# Antibody Fv design against a bacterial DUF6922 domain-containing protein

Target, a bacterial DUF6922 domain-containing protein: MEFNKNLFWDVQVETLDLEKHARFIIERVVSRGNRQDWQLLKRVYGKERIRDEAVRIRSLDKKTVSFLSVYLGLEKAEFRCCS

Starting Fv: VH: QVQLQQSGAELMKPGASVKISCKSTGYTSPIIIIEWIKQRPGHGLEWIGEINPSIGGKNYNEKFKGKATFTADTSSNTAYMQLSSLTFEDSAVYYCARPILTGNGISGYYWGQGTSVTVSS VL: DIVMTQSPSSLSASLGGRVTITCKASQDVGKYVGWYQHRPGKGPRLLIHYSSNLAPGIPSRFSGGGSGRDYSFNISNLEPEDIATYYCLQDFLDQTFGGGTKLEIK

The two are predicted to dock like this:
């Protein structure tokens, strides 16, 4: 399996669409994924798409926001979860 | 069997643009990533960036932003890299490569044969 | 940018010998380090991924290790085919090759 299936315990994994459900997948990986899941996420979506989706996620914990802020080169206030 | 076929050698003038193709065959995975690597004699290998052709995800080495542009055509399983505003420093062999993705990261690569780009007046 | 400082830049060794190449990252890269062999006229070949895992089909005389910022790569029982330039690559937040190590066998 590409992404860790345990990230998606509450849905049928075979119904996930990488394009349509990008924000959901990104949120799960950055919040709950391991290092390998993160590496795959970067390769699948790219930095720009992760930026576009991550800033629109409603709720992210402080550690995740701090990590994404560094990776994306954004201020914390630019995230919907934090403004 | 996965194979990557790149377009042929290019002789270019300074200021021009060139587009290199990388056709992938033998597809066995729902997620395909194409990486681009520059090999210039005396300067080692440089990672240029990567593209996911199926959804268009891209990552660029900051050094190559504005120089390289990635596109893809999913109907032909072909990735492209365009190099713009060519200079002598862009003369190199350019490789495309496809990582073998596993749950534990990258276990290997399939490599294209390389495309030589020569920029001269 | 994460910098990979690879040492040495060149080295010479005898057949059947052993060599060690190191890379120091400018920050903790979480074992996301691979080692590549580049022989003239061929594409680069992945030898080691995730710091210490052999790539498929690679002989066990190649090995790697390290964590955090400090990584090493070893070739034992050197063969003539090992004449190449070797590179580390970090793939943590972005991707950066080390400067390379040219190996010659005397």
């Amino acid at each position: 399996m590409e992404f860790n299936k345990n990230l998606f315990w509450d849905v049928q994994v075979e119904t996930l669409d990488l394009e349509k459900h990008a924000r959901f997948i990104i949120e799960r990986v950055v919040s709950r994924g391991n290092r390998q899941d993160w590496q795959l996420l970067k390769r699948v979506y790219g930095k720009e798409r992760i930026r576009d989706e991550a800033v629109r996620i409603r709720s992210l914990d402080k550690k995740t926001v701090s990590f994404l802020s560094v990776y994306l080169g954004l201020e914390k206030a630019e995230f919907r979860c934090c403004s | 069997q996965v194979q990557l076929q790149q377009s042929g050698a290019e002789l270019m003038k300074p200021g021009a643009s060139v587009k290199i193709s990388c056709k992938s065959t033998g597809y066995t995975s729902p997620i395909i990533i194409i990486e681009w690597i520059k090999q210039r004699p005396g300067h080692g290998l440089e990672w240029i960036g990567e593209i996911n052709p199926s959804i268009g995800g891209k990552n660029y080495n900051e050094k190559f932003k504005g120089k390289a542009t990635f596109t893809a055509d999913t109907s032909s399983n072909t990735a492209y890299m365009q190099l713009s505003s060519l200079t002598f420093e862009d003369s190199a062999v350019y490789y495309c490569a496809r990582p073998i993705l596993t749950g534990n990261g990258i276990s290997g690569y399939y490599w294209g044969q390389g495309t030589s780009v020569t920029v001269s007046s | 940018d994460i910098v990979m400082t690879q040492s040495p830049s060149s080295l010479s060794a005898s057949l059947g010998g052993r060599v060690t190449i190191t890379c120091k990252a400018s920050q903790d890269v979480g074992k996301y380090v691979g080692w590549y062999q580049h022989r003239p006229g061929k594409g680069p070949r992945l030898l080691i991924h995730y710091s210490s895992n052999l790539a498929p089909g690679i002989p066990s005389r190649f090995s790697g290790g390290g964590s955090g910022r400090d990584y090493s790569f070893n070739i034992s029982n050197l063969e003539p085919e090992d004449i190449a330039t070797y590179y580390c690559l970090q793939d943590f937040l972005d991707q950066t090759f080390g400067g390379g190590t040219k190996l010659e066998i005397k």

The site is mostly helical and rich in basic residues. Heavy Ile33, Glu35 and Glu50 and light Asp91 initially gather around target Arg43. Heavy Ile31 and Ile55 cover target Val44, while light Tyr32 lies against target Arg35 and Gln39.

Residues are numbered sequentially along each chain. All structures and binding effects come from computation, not experiment.

## 1. Heavy Asn59→Val + light Tyr50→Phe

In simulations, this variant is predicted to bind far less favorably than the starting design, and no reliable pose emerges. Heavy Asn59 hydrogen-bonds to the backbone of target Lys42 and Lys47, which valine's side chain cannot do. Light Tyr50 has no stable contact to lose, so suspicion falls on position 59, though neither change is isolated.

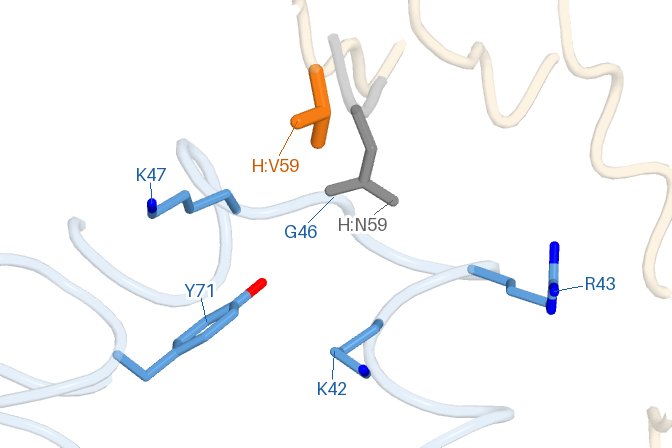
Heavy Asn59→Val overlaid on the earlier pose, with the old side chain gray, the new one orange, and target residues including Lys42 and Lys47 blue. Throughout, dashed lines are the polar contacts of just the one model drawn; the text goes by what most predictions agree on, which may be fewer bonds.

## 2. Heavy Pro99→Ile

Predicted binding rises sharply, and this becomes the working design. Proline makes no steady contact and isoleucine only grazes target Arg43, so the benefit may come from letting CDR-H3 settle differently. Light Tyr50 gains a hydrogen bond to target Gln36. Heavy Ile55 leaves target Val44 and takes over Leu18 from heavy Ile31, while heavy Glu35 loses its salt bridge to Arg43.

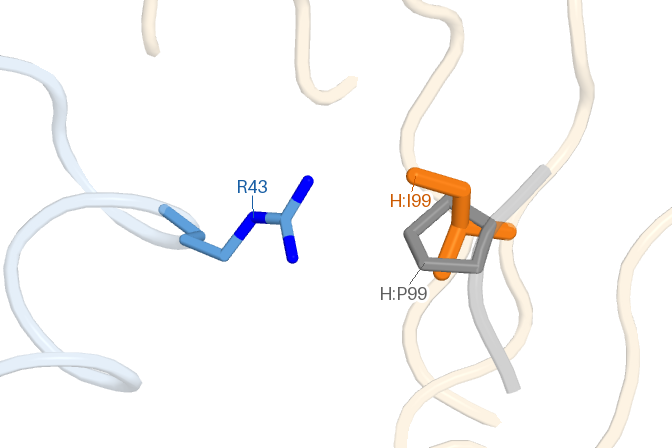
Heavy Pro99→Ile beside target Arg43.

## 3. Heavy Asn52→Asp + heavy Asn104→Lys

Under these changes, computed affinity falls steeply and the pose becomes uncertain. Heavy Asn52 packs against target Val44 and hydrogen-bonds to its backbone. Aspartate would put a charge on that hydrophobic spot and lacks the donor amide. Heavy Asn104 has no steady contact, but lysine there could be unwelcome near a basic surface.

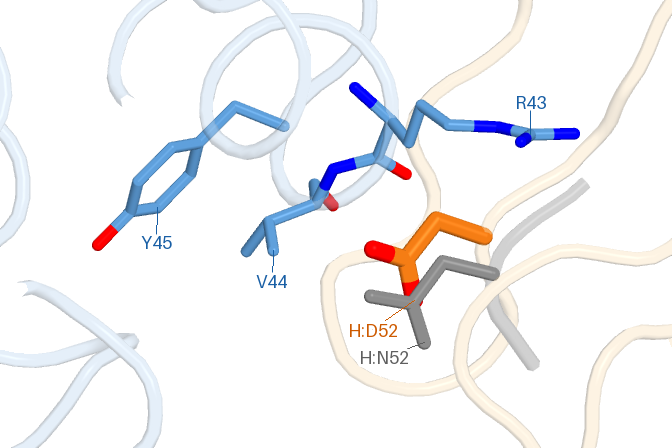
Heavy Asn52→Asp overlaid on the earlier pose, near target Arg43, Val44 and Tyr45.

## 4. Heavy Ile33→Trp + heavy Lys58→Ser

The modelled variant binds much less favorably than the working design, without a dependable pose. Heavy Ile33 rests against target Arg43, where tryptophan may not fit. Heavy Lys58 bonds to target Lys47 backbone to backbone, which serine could also do, making tryptophan the likelier cause.

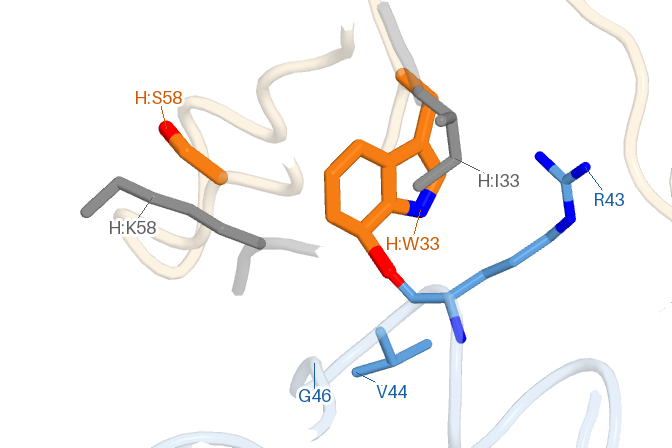
Heavy Ile33→Trp + heavy Lys58→Ser with target Arg43, Val44 and Gly46.

## 5. Heavy Gly57→Leu

Expected binding is far down, and the complex has no trustworthy arrangement. This CDR-H2 glycine skims target Val44, Tyr45 and Gly46. Leucine may crowd that close approach or disfavor a backbone shape that glycine allows.

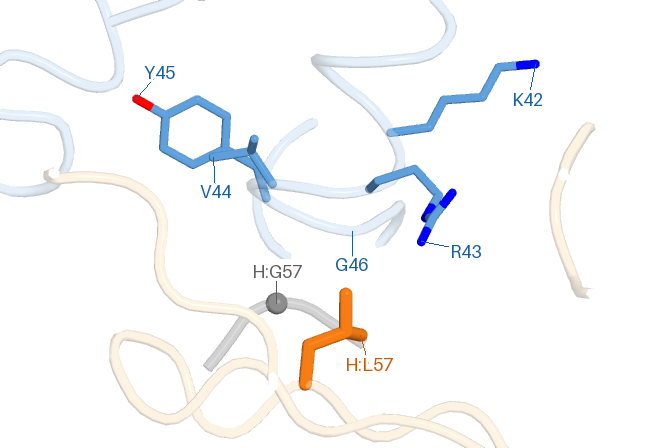
Heavy Gly57→Leu beside target Lys42 through Gly46.

## 6. Heavy Ile33→Trp + heavy Gly103→Asn

Predicted affinity drops heavily, with no settled pose. Tryptophan at heavy 33 has now fared badly with different partners, which strengthens the case for crowding at target Arg43. Heavy Gly103 only brushes target Glu2, and its replacement cannot be judged separately.

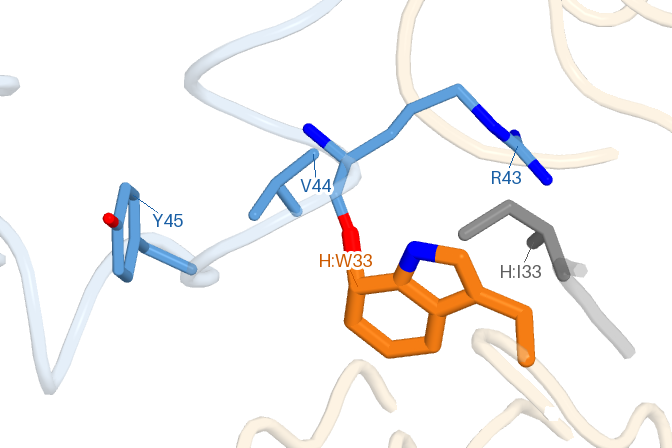
Heavy Ile33→Trp near target Arg43, Val44 and Tyr45.

## 7. Heavy Ile55→Val + heavy Thr102→Gly

This variant is predicted to bind less favorably than the working design. Valine still packs against target Leu18 and Tyr45, and glycine, like threonine, scarcely reaches target Glu2. Light Leu93 gains target Tyr71, but light Tyr50 and Phe92 lose hydrogen bonds to target Gln36 and Gln39, respectively. A smaller side chain or looser CDR-H3 may shift the fit.

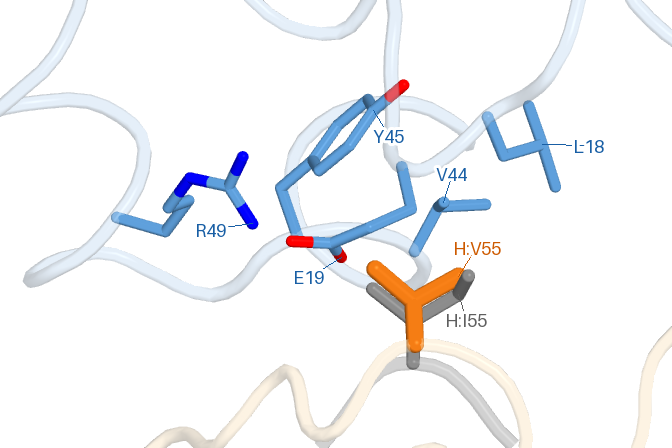
Heavy Ile55→Val among target Leu18, Glu19, Val44 and Tyr45.

## 8. Heavy Glu35→Arg + light Tyr50→Met

Computed binding is up, and the pair enters the working design. The local contacts do not explain why. Heavy Glu35 was barely reaching target Arg43, and arginine now puts a like charge nearby. Methionine gives up tyrosine's packing and hydrogen bond with target Gln36.

Elsewhere, heavy Ile31 gains target Leu40 and heavy Ile55 regains Val44, although heavy Asn52 loses its hydrogen bond. Better hydrophobic packing may outweigh the losses, but neither change can claim the credit alone.

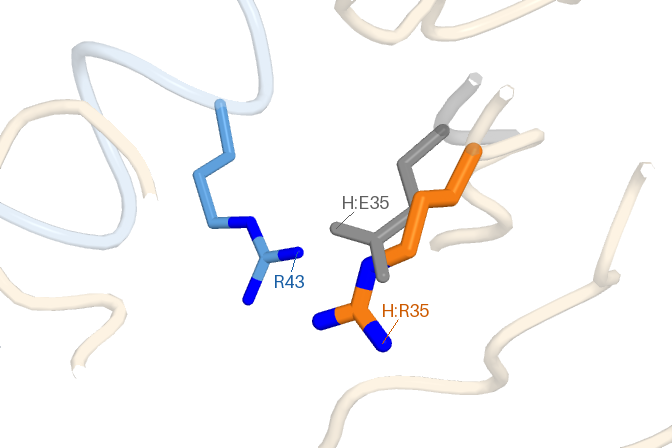
Heavy Glu35→Arg beside target Arg43.

## 9. Heavy Ile31→Lys + heavy Asn59→Tyr

Modelled affinity falls a long way, leaving no credible pose. Heavy Ile31 packs against target Glu2, Leu40 and Val44, a largely hydrophobic setting for lysine. Tyrosine at heavy 59 also removes the amide that bonds to the backbone of target Lys42. Either could be responsible.

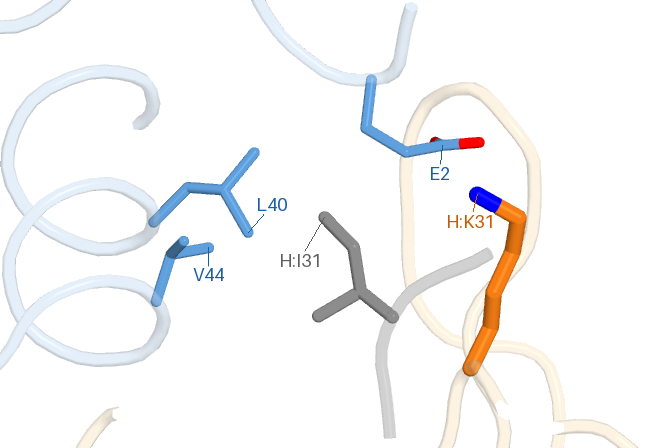
Heavy Ile31→Lys overlaid on the earlier pose, with target Glu2, Leu40 and Val44.

## 10. Heavy Asn52→Trp

This variant is predicted to bind far less favorably, and its placement is unresolved. Asparagine still packs against target Val44 in the working design, and an indole is probably too large there. Together with the aspartate variant, this suggests a need for a small, neutral side chain.

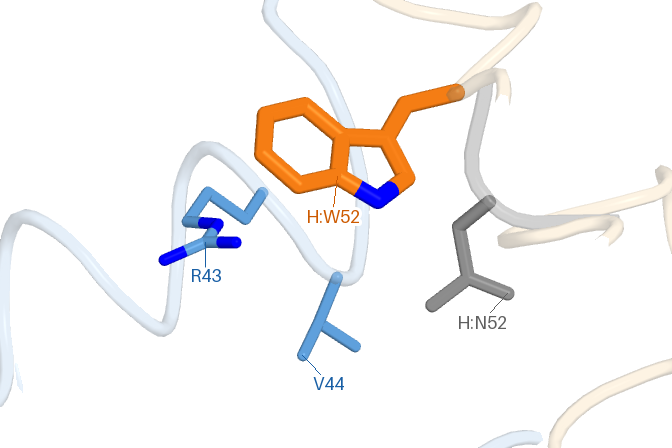
Heavy Asn52→Trp beside target Arg43 and Val44.

## 11. Heavy Leu101→Tyr + light Phe92→His

Expected binding is down against the working design. Tyrosine keeps leucine's contact with target Arg43 but loses Leu40. Histidine preserves the backbone hydrogen bonds to target Gln39 and Lys42 but no longer packs against target Arg35. Heavy Glu50 also loses its salt bridge to Arg43. These losses plausibly outweigh relief of the repulsion between heavy Arg35 and target Arg43.

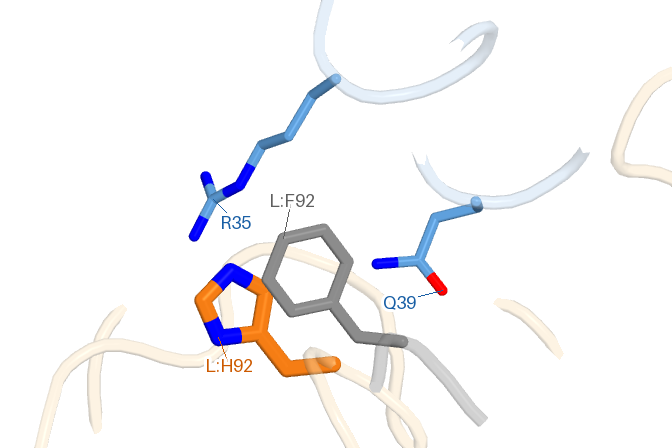
Light Phe92→His near target Arg35 and Gln39.

## 12. Heavy Lys58→Trp + heavy Asn59→Trp

Computed affinity drops steeply, and no clear pose forms. Heavy Lys58 lightly touches target Tyr45 through Lys47, while heavy Asn59 bonds to the Lys42 backbone. Adjacent indoles probably overfill this edge. Every replacement of Asn59 has fared badly, though always alongside another change.

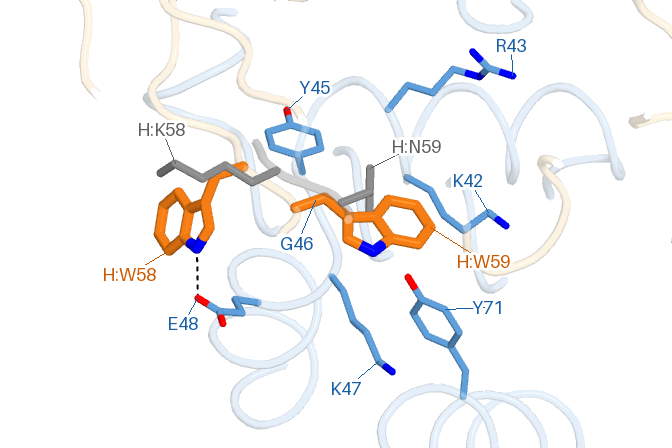
Heavy Lys58→Trp + heavy Asn59→Trp near target Lys42, Tyr45, Gly46 and Lys47.

## 13. Heavy Glu50→Asp + light Leu93→Phe

The modelled variant is expected to bind less favorably than the working design. The shorter aspartate loses the salt bridge to target Arg43. Phenylalanine trades leucine's glancing contacts for packing against target Phe67, Val70 and Tyr71. That looks useful, so the lost salt bridge is the likelier cost.

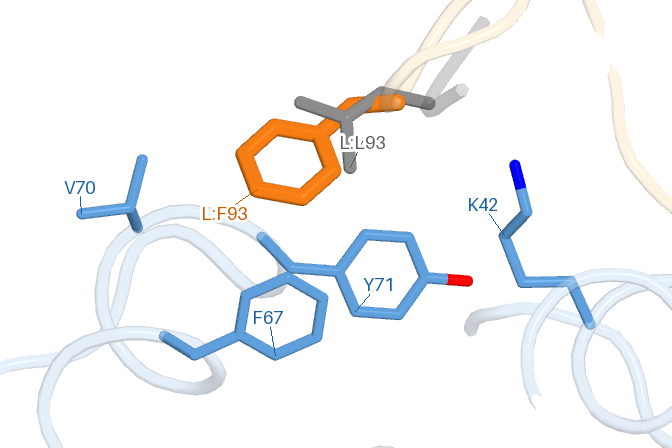
Light Leu93→Phe with target Lys42, Phe67, Val70 and Tyr71, the old binder overlaid on the new pose.

## 14. Heavy Arg35→Glu + light Gly30→Asp

Predicted binding is up, and both changes join the working design. Restoring heavy Glu35 turns repulsion from target Arg43 into a salt bridge. Where light Gly30 barely reached target Arg35, Asp30 packs against it and forms a salt bridge and a backbone hydrogen bond. Heavy Asn52 also recovers its bond to the target Val44 backbone. Both acids complement arginines, though their separate contributions are unknown.

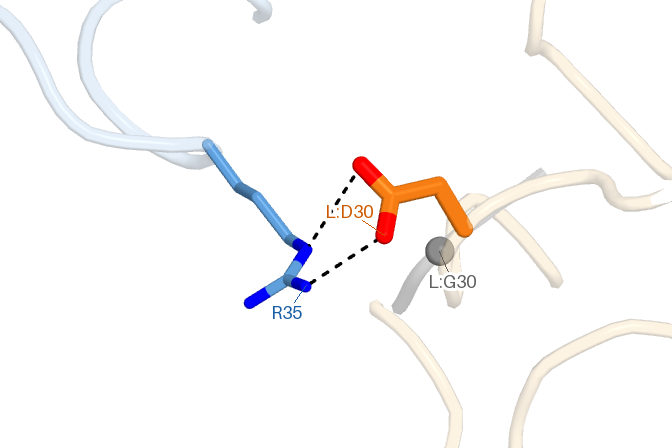
Light Gly30→Asp beside target Arg35, the old binder overlaid on the new pose.

## 15. Heavy Ile106→Val

Modelled affinity holds about steady, so isoleucine stays. It only grazes target Arg43, and valine makes no lasting contact, which suggests a peripheral position.

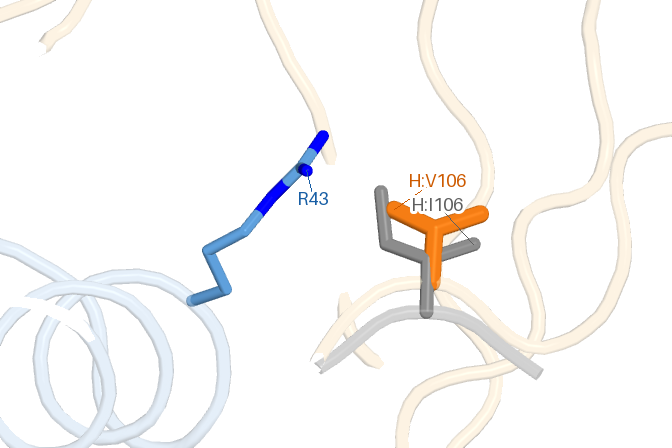
Heavy Ile106→Val near target Arg43.

## 16. Heavy Ile33→Gln + heavy Gly103→Asp

The variant is predicted to bind far less favorably than the working design, with no reliable pose. Glutamine replaces the branched hydrocarbon against target Arg43 with a polar group. Heavy Gly103 bonds backbone to backbone with target Glu2, where aspartate could bring repulsion and strain. The two effects cannot be separated.

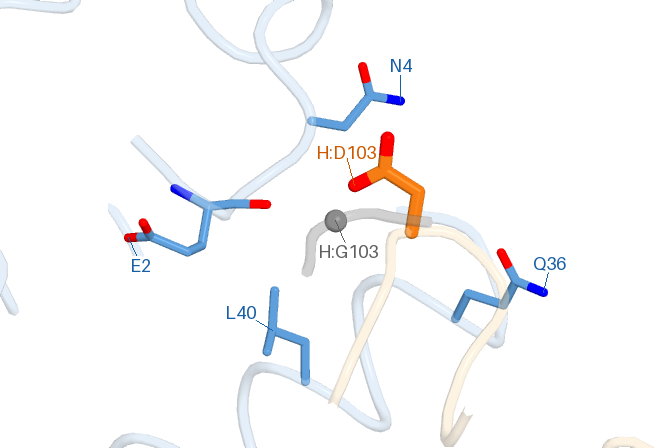
Heavy Gly103→Asp overlaid on the earlier pose, near target Glu2, Asn4, Gln36 and Leu40.

The best design overall is variant 14, carrying heavy Pro99→Ile + light Gly30→Asp + light Tyr50→Met. It has a confidently modelled interface and far better predicted binding than the start.

Final Fv: VH: QVQLQQSGAELMKPGASVKISCKSTGYTSPIIIIEWIKQRPGHGLEWIGEINPSIGGKNYNEKFKGKATFTADTSSNTAYMQLSSLTFEDSAVYYCARIILTGNGISGYYWGQGTSVTVSS VL: DIVMTQSPSSLSASLGGRVTITCKASQDVDKYVGWYQHRPGKGPRLLIHMSSNLAPGIPSRFSGGGSGRDYSFNISNLEPEDIATYYCLQDFLDQTFGGGTKLEIK

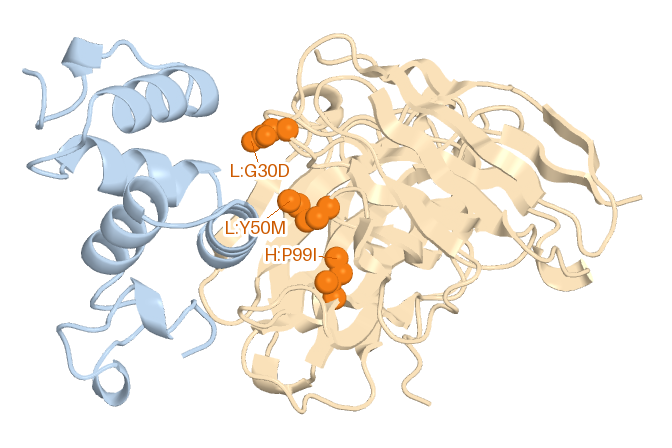
The final complex, with the target pale blue, the binder pale orange, and side chains that differ from the start as orange spheres.

The predictions favor surrounding target Arg43 with long acids at heavy 35 and 50 and aliphatic packing from heavy Ile33 and Leu101. In the final model, light Asp30 pairs with target Arg35, flanked by light Tyr32 and Met50, and light Asp91 pairs with target Lys42. Charge matching is not the whole story, since a variant with arginine at heavy 35 also improved.

Heavy Ile31 and Ile55 supply hydrophobic cover for target Val44, Leu18 and Tyr45, and light Phe92 and Leu93 do so for target Phe67, Val70 and Tyr71. The models also favor asparagine at heavy 52 and 59 for bonding to the target backbone, glycine at heavy 57, and isoleucine over proline at heavy 99.

The clearest things to avoid are bulky side chains at heavy 52 and 57. Paired changes also argue against replacing heavy Ile31, Ile33, Asn59 or Gly103, or shortening heavy Glu50.